# Designing a minibinder against an HTH arsR-type domain-containing protein

The target was an HTH arsR-type domain-containing protein from Terrabacteria group bacterium ANGP1.

Target sequence: MTYIRGHYSMPRRALSKEIGLETLKSLFGSETRARLVTVFVTRPTEAFYARQLAREIGMSLTPIQRELERLHRLGIVRAEKAGREKYYRVDGQHPLLADLKGLVSKTTTLGDTLRASLGQLEGVDAAFIYGSVTQGDERPPSTIDLVILGKPDHDQLARALREAEDRQAREIHLITMTAEEWRARSEARERFTQELATSPKIFLIGDEQALRRD

Starting minibinder sequence: EEELSMSEYLRLHREIFRILRELVRKHGLDREEVFRFRLETGSFAFTRREMQRYQERILRALERAVRRRR

Predicted starting complex, target first:
């Protein structure tokens, strides 16, 4: 039994999830609101400070605070005080929570989560998922096969991947090489690189053109 | 010596991660150490022999990390 299915097209699910994030932004009318709702419904037992959310989402504090207050007024999140600071968590009793979870789950993908985790790293020339991601598969695979081309800081990458595993509840199996090594092995026509080059991929950073640059 | 196919490489590579995760868990190390060990041993091995040497380097690196912690 092969890990990579022999014939495999780019999953329609991956493409729809990219479009789905834009749909969620349009439906809510705010990128900040869409990202906050996503965090809260996917991590319903966690509490967050506004600065933490701004850092994790990659947005400035002011729009985060504005949208948190709006979500609080709507009853979607609860605000609690710890000393002089507020923290927020989703209200598990909100009547629309199940519907919001459903909407988010239909628009959020593994690729979005990994892209967010990897997006702050320098030294990554390309990053992509391959293998067991299949179109139409209702059961997600238990592991993620991730390839990173480049020379990122090892400690930063290890931390980012551990955090990604925590959020995904799925194991990440990492393959790395430099862009120079990829090119050398591709020019030598080594079996692994030839097969990987023609396999369906979901890019998190870069694209197919980045694999072919010399 | 024969180059590994992508499917053979992935199967062996998954076994390496399975072993790494088990040892990291058994010895109470932070889960990010799995990735740190993988990165420190940086393998571009695509033959069966090279993969075996890679596995050995990972195990030695883990043993040193456990000993240092003790």
């Amino acid at each position: 039994m092969t890990y990579i299915r022999g014939h495999y097209s780019m999953p329609r699910r991956a493409l729809s999830k990219e479009i789905g994030l834009e749909t969620l932004k349009s439906l809510f009318g705010s990128e900040t609101r869409a990202r906050l709702v996503t965090v809260f419904v996917t991590r319903p037992t966690e509490a967050f400070y506004a600065r933490q959310l701004a850092r994790e989402i990659g947005m400035s504090l002011t729009p985060i605070q504005r949208e948190l207050e709006r979500l609080h007024r709507l009853g979607i999140v609860r605000a609690e005080k710890a000393g002089r600071e507020k923290y927020y968590r989703v209200d598990g009793q909100h009547p629309l929570l199940a519907d919001l979870k459903g909407l988010v789950s239909k628009t959020t993908t593994l690729g979005d989560t990994l892209r967010a985790s990897l997006g702050q790293l320098e030294g990554v020339d390309a990053a992509f998922i391959y293998g067991s991601v299949t179109q139409g598969d209702e059961r997600p695979p238990s592991t993620i096969d991730l390839v990173i081309l480049g020379k990122p800081d090892h400690d930063q990458l290890a931390r980012a991947l551990r955090e990604a595993e925590d959020r995904q509840a799925r194991e990440i199996h990492l393959i790395t090489m430099t862009a120079e090594e990829w090119r050398a092995r591709s020019e030598a026509r080594e079996r692994f690189t030839q097969e990987l080059a023609t396999s369906p991929k979901i890019f998190l950073i870069g694209d197919e053109q980045a694999l072919r640059r010399d | 010596e024969e180059e590994l196919s992508m499917s053979e490489y992935l199967r062996l590579h998954r076994e390496i991660f399975r072993i790494l995760r088990e040892l990291v868990r058994k010895h109470g190390l932070d889960r990010e150490e799995v990735f740190r060990f993988r990165l420190e041993t940086g393998s571009f091995a695509f033959t069966r022999r090279e993969m075996q040497r890679y596995q050995e380097r990972i195990l030695r690196a883990l043993e040193r990390a456990v000993r240092r912690r003790r």

All structures and effects described here were computed by prediction, and none was measured.

1. L10Q+F17Q+F46R was predicted to be strongly deleterious. In the binder's first helix, Q10 stayed against target Y130 and added a hydrogen bond to D145, while Q17 kept the phenylalanine's contact with target H173 but not with L174. Loop residue F46 had rested on target R185 and F192, whereas R46 formed a salt bridge with E190, close to the like charge of R185. Lost nonpolar contact may have outweighed the new polar bonds.

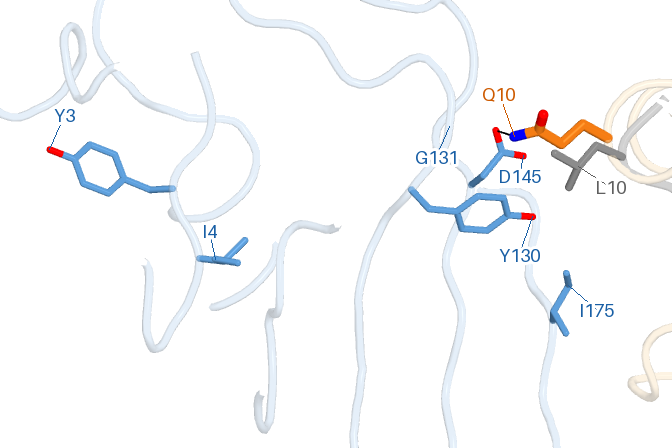
L10Q, with the old side chain in gray, the new one in orange and target residues, including Y130 and D145, in blue. Here and below, any dashes link polar atoms that lie close in one sampled model; the description keeps to bonds found in a majority of the models.

2. L10Q+F46R was expected to reduce affinity relative to the starting design, which remained the parent sequence. Q10 again bonded to target D145, and R46 again exchanged R185 and F192 for E190. This variant differed from the previous one only in retaining F17, so its smaller loss suggests that phenylalanine suited that position better than glutamine in this background.

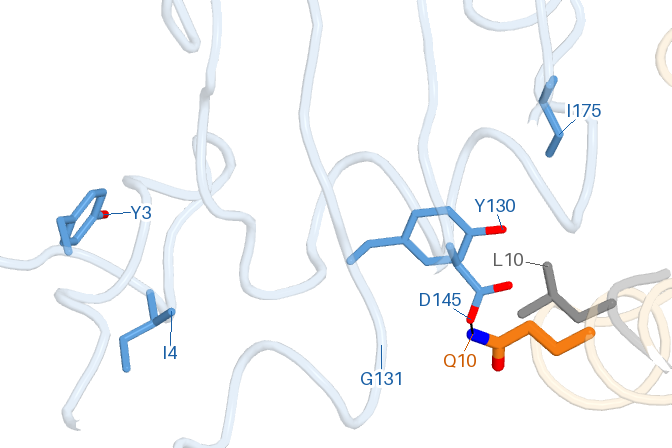
L10Q near target Y130, D145 and I175.

3. I19E was predicted to be beneficial and became the parent sequence. Neither side chain at this first-helix position touched the target consistently. Elsewhere, binder H13 shifted from target L174 and I175 to H173, and binder D30 gained a salt bridge with target R162. Any benefit was presumably indirect, as the contacts do not explain it.

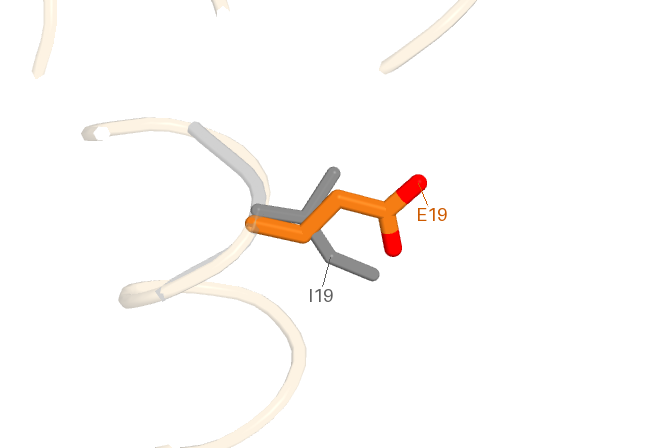
I19E, with no target residue near enough to be drawn.

4. For L4D+Y9F, the prediction was a large reduction in affinity. L4, in the binder's N-terminal loop, had only grazed target R191; D4 made no lasting contact, and its neighbor E3 lost hold of R191. In the first helix, F9 retained target F192 but lost I175. Either the missing hydroxyl or the disturbed loop could have been responsible.

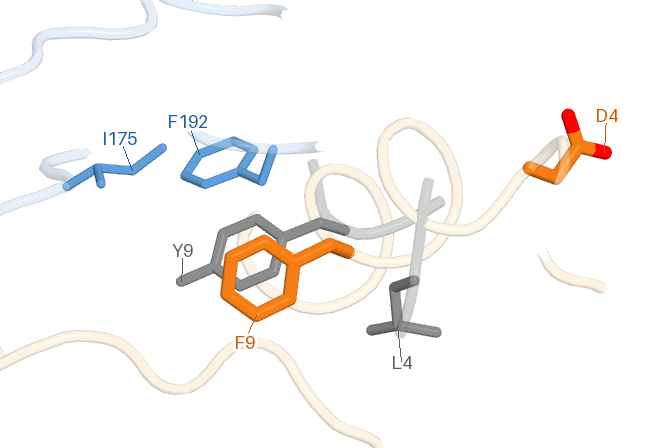
L4D+Y9F with target I175 and F192.

5. M6Y+F35M was also predicted to be strongly deleterious. In the parent sequence, first-helix M6 lay against target F192, E195 and L196, and second-helix F35 covered target A158, L161, E165, I172 and L174. The variant could not be placed reliably on the target, so its contacts are unknown. Both sites may be sensitive to side-chain shape, but the two mutations were not separated.

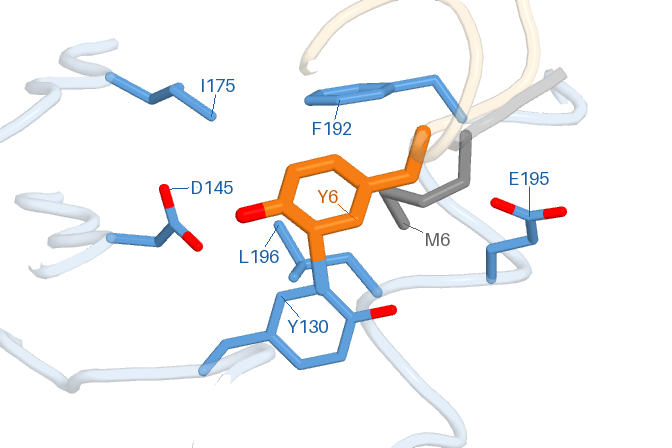
M6Y among target Y130, F192, E195 and L196.

6. L10Q+R14S+R21K, all in the first helix, was expected to reduce affinity sharply. Q10 bonded to target D145, but S14 was too short to preserve the arginine's salt bridge to that residue and only brushed H173. K21 still paired with target E171, yet lost E165 and the hydrogen bond to the I172 backbone. These acidic target residues seemed better served by arginine's reach and multiple hydrogen-bond donors.

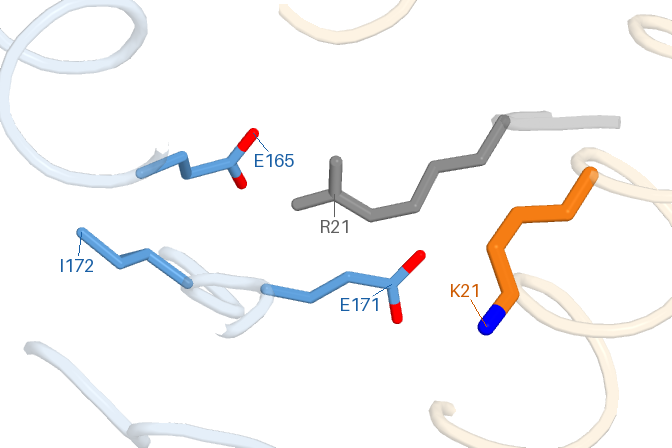
R21K beside target E165, E171 and I172.

7. L39I+F44P+F46S was expected to enhance affinity and was carried forward. In the second helix, I39 kept target H154, L157 and L174 and added A158. The following loop gave up its aromatic contacts, including those with target F192. Instead, the backbones of binder S43 and P44 hydrogen-bonded to target R185, and that of S46 to E190. Smaller residues may have let the loop approach this charged surface, although no single mutation can be credited.

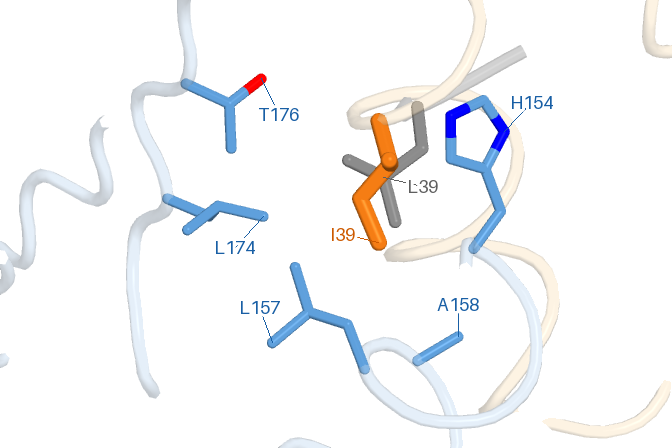
L39I among target H154, L157, A158 and L174.

8. Predicted to be beneficial, H13N+A45G became the next parent sequence. In the first helix, H13 had bonded to target H173, whereas N13 bonded to the backbone of L174. A small amide is well suited to the exposed backbone groups of a strand. Binder Y9 also regained target I175. In the loop, G45 touched the target only lightly, as alanine had, so its contribution was unclear.

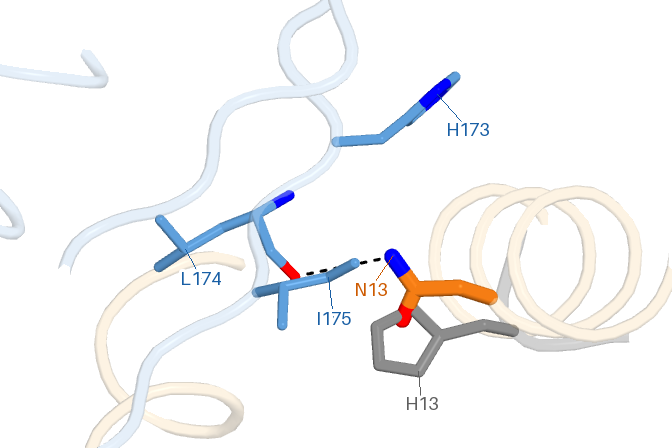
H13N beside target H173, L174 and I175.

9. E3F+L10Q was predicted to be neutral, and the parent sequence was kept. In the N-terminal loop, F3 spread across target R189, E190 and R191 but lacked the glutamate's hydrogen bond to the R191 backbone. Q10 preserved the leucine's contacts and again bonded to target D145. Gains and losses may have cancelled, or both mutations may have mattered little.

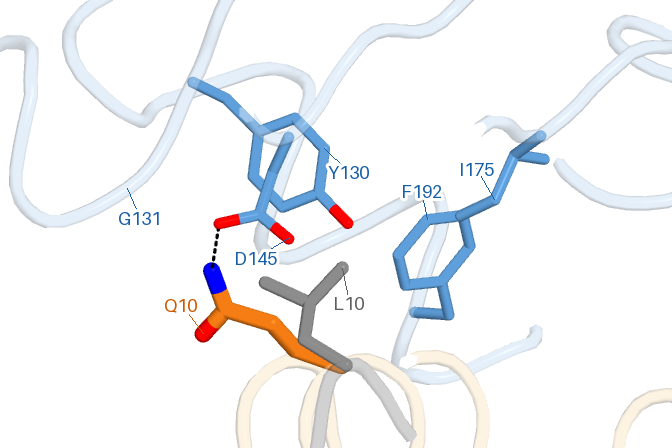
L10Q with target Y130, D145 and F192.

10. A reduction in affinity was expected for F17L+R21T. L17 maintained contact with target H173 and L174. T21, however, fell short of the target, losing the arginine's salt bridges to E165 and E171 and its hydrogen bonds to I172 and H173. Removal of this long, positive side chain was the likelier cause.

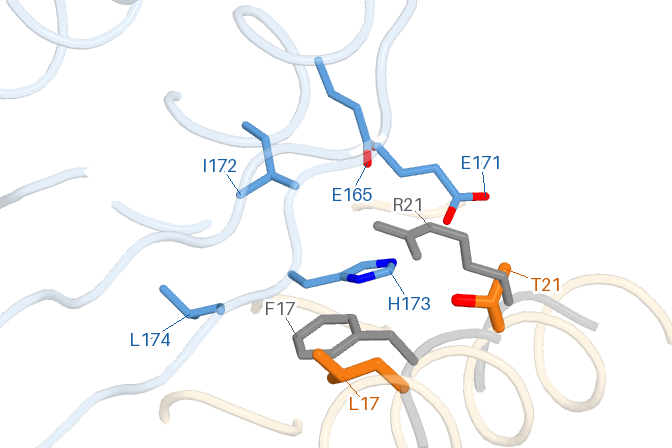
F17L+R21T with target E165, E171, I172, H173 and L174.

11. L10H+F17Q+E32D was predicted to be strongly deleterious. H10 added a hydrogen bond to target Y130, but Q17 made no stable contact, and binder N13 and R21 lost their bonds to the target backbone. In the second helix, E32 had lain along target A158, R159 and R162; the shorter D32 made only a salt bridge to R162. Both helices therefore appeared less well seated.

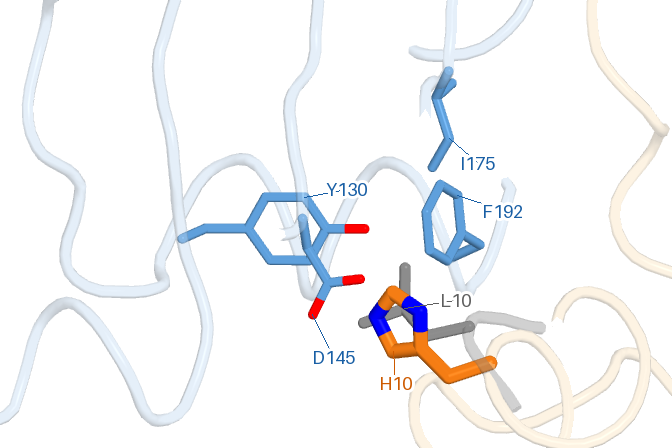
L10H near target Y130, D145, I175 and F192.

12. R21K+D30F+E32R was expected to reduce affinity. K21 preserved the salt bridges to target E165 and E171 but not the hydrogen bonds to I172 and H173. In the loop between the first two helices, F30 lost the aspartate's salt bridge to target R162, while R32 touched only that same arginine. Removing acidic partners from a basic patch, and adding a positive charge there, was probably unfavorable.

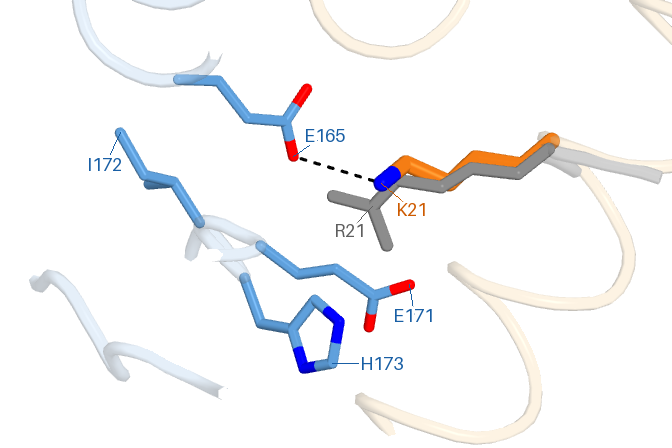
R21K with target E165, E171, I172 and H173.

13. With M6S+R31H+F35T, predicted affinity fell steeply. S6 hydrogen-bonded to target Y130 and E195 but no longer reached L196 or S199. In the second helix, H31 lost the salt bridge to target D166, and T35 retained A158 and L161 while losing R162, E165 and I172. Small polar side chains probably could not fill the spaces left by methionine and phenylalanine.

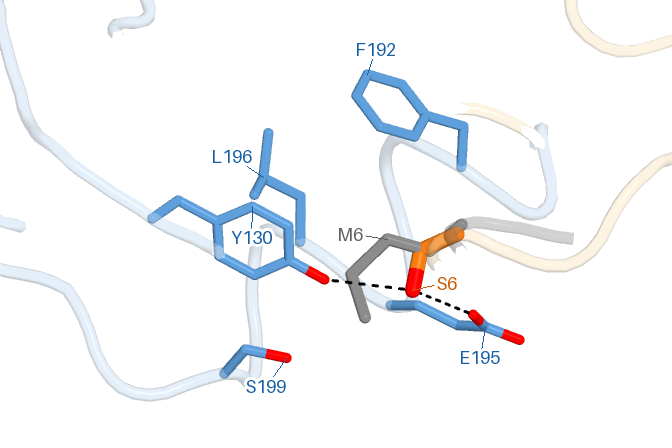
M6S among target Y130, F192, E195, L196 and S199.

14. F17Q+R36L+F37I was predicted to be beneficial and replaced the parent sequence. Unlike in earlier variants, Q17 hydrogen-bonded to the backbone of target I172 and L174, suggesting that its value depended on its surroundings. Binder R18 took over target E171 from R21. In the second helix, L36 traded a salt bridge with target D155 for close contact with H154, D155 and A158, while position 37 stayed out of the interface. The gain could not be assigned to any one mutation.

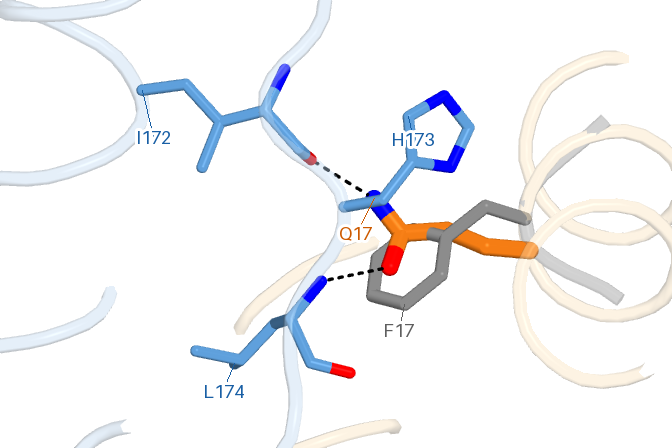
F17Q beside target I172, H173 and L174.

15. E3W+P44N was expected to reduce affinity greatly and was not retained. Like phenylalanine before it, W3 lay across target R189, E190 and R191 without the hydrogen bond to the R191 backbone. N44 kept the backbone bond to target R185, but binder S43 switched from R185 to E181. Tryptophan's bulk or the loss of proline's rigidity may have mattered, though these modest contact changes do not account for so large an effect.

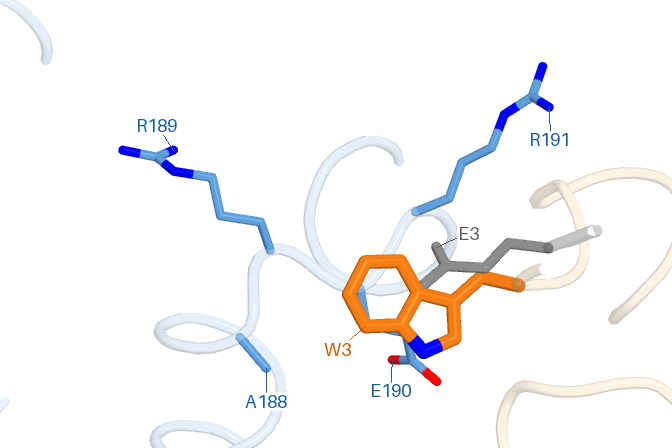
E3W near target R189, E190 and R191.

The best design was variant 14, which combined H13N+F17Q+I19E+R36L+F37I+L39I+F44P+A45G+F46S. It had a confidently modelled interface and was expected to enhance affinity greatly over the starting design.

Final sequence: EEELSMSEYLRLNREIQRELRELVRKHGLDREEVFLIRIETGSPGSTRREMQRYQERILRALERAVRRRR

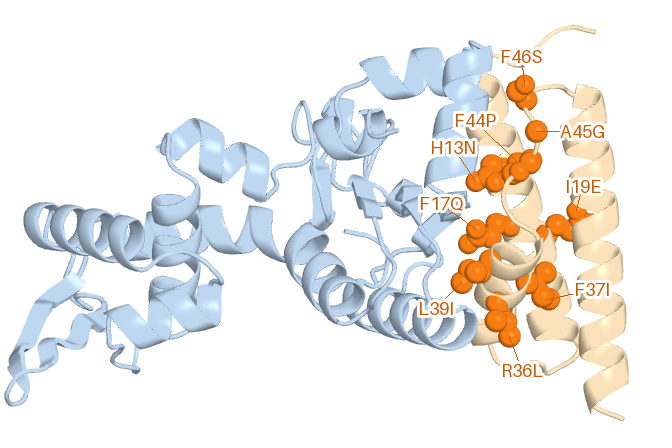
The final complex, with the target in pale blue, the binder in pale orange and side chains that differ from the start as orange spheres.

The predictions favored a binder with two largely hydrophobic anchors, although most positions were tested only in combination. Binder M6 and Y9 covered the target surface around I175, F192 and L196, with L10 on Y130. Binder F35, L36 and I39 covered the surface around H154, A158, L161 and L174. Between these anchors, the favored design offered the target strand amides at positions 13 and 17, the latter suitable only where it reached the backbone.

Charge complementarity was also favored: arginines at binder positions 14, 18, 21 and 31 faced target D145, E171, E165 and D166, and acidic D30 and E32 faced target R162. Binder E3 bonded to the backbone of target R191, and a loop of small residues containing P44 bonded to target R185. The predictions argued against reshaping the side chains at positions 6 and 35, shortening R14 or R21, placing positive charge at 32 or 46, and combining tryptophan at 3 with loss of the loop proline.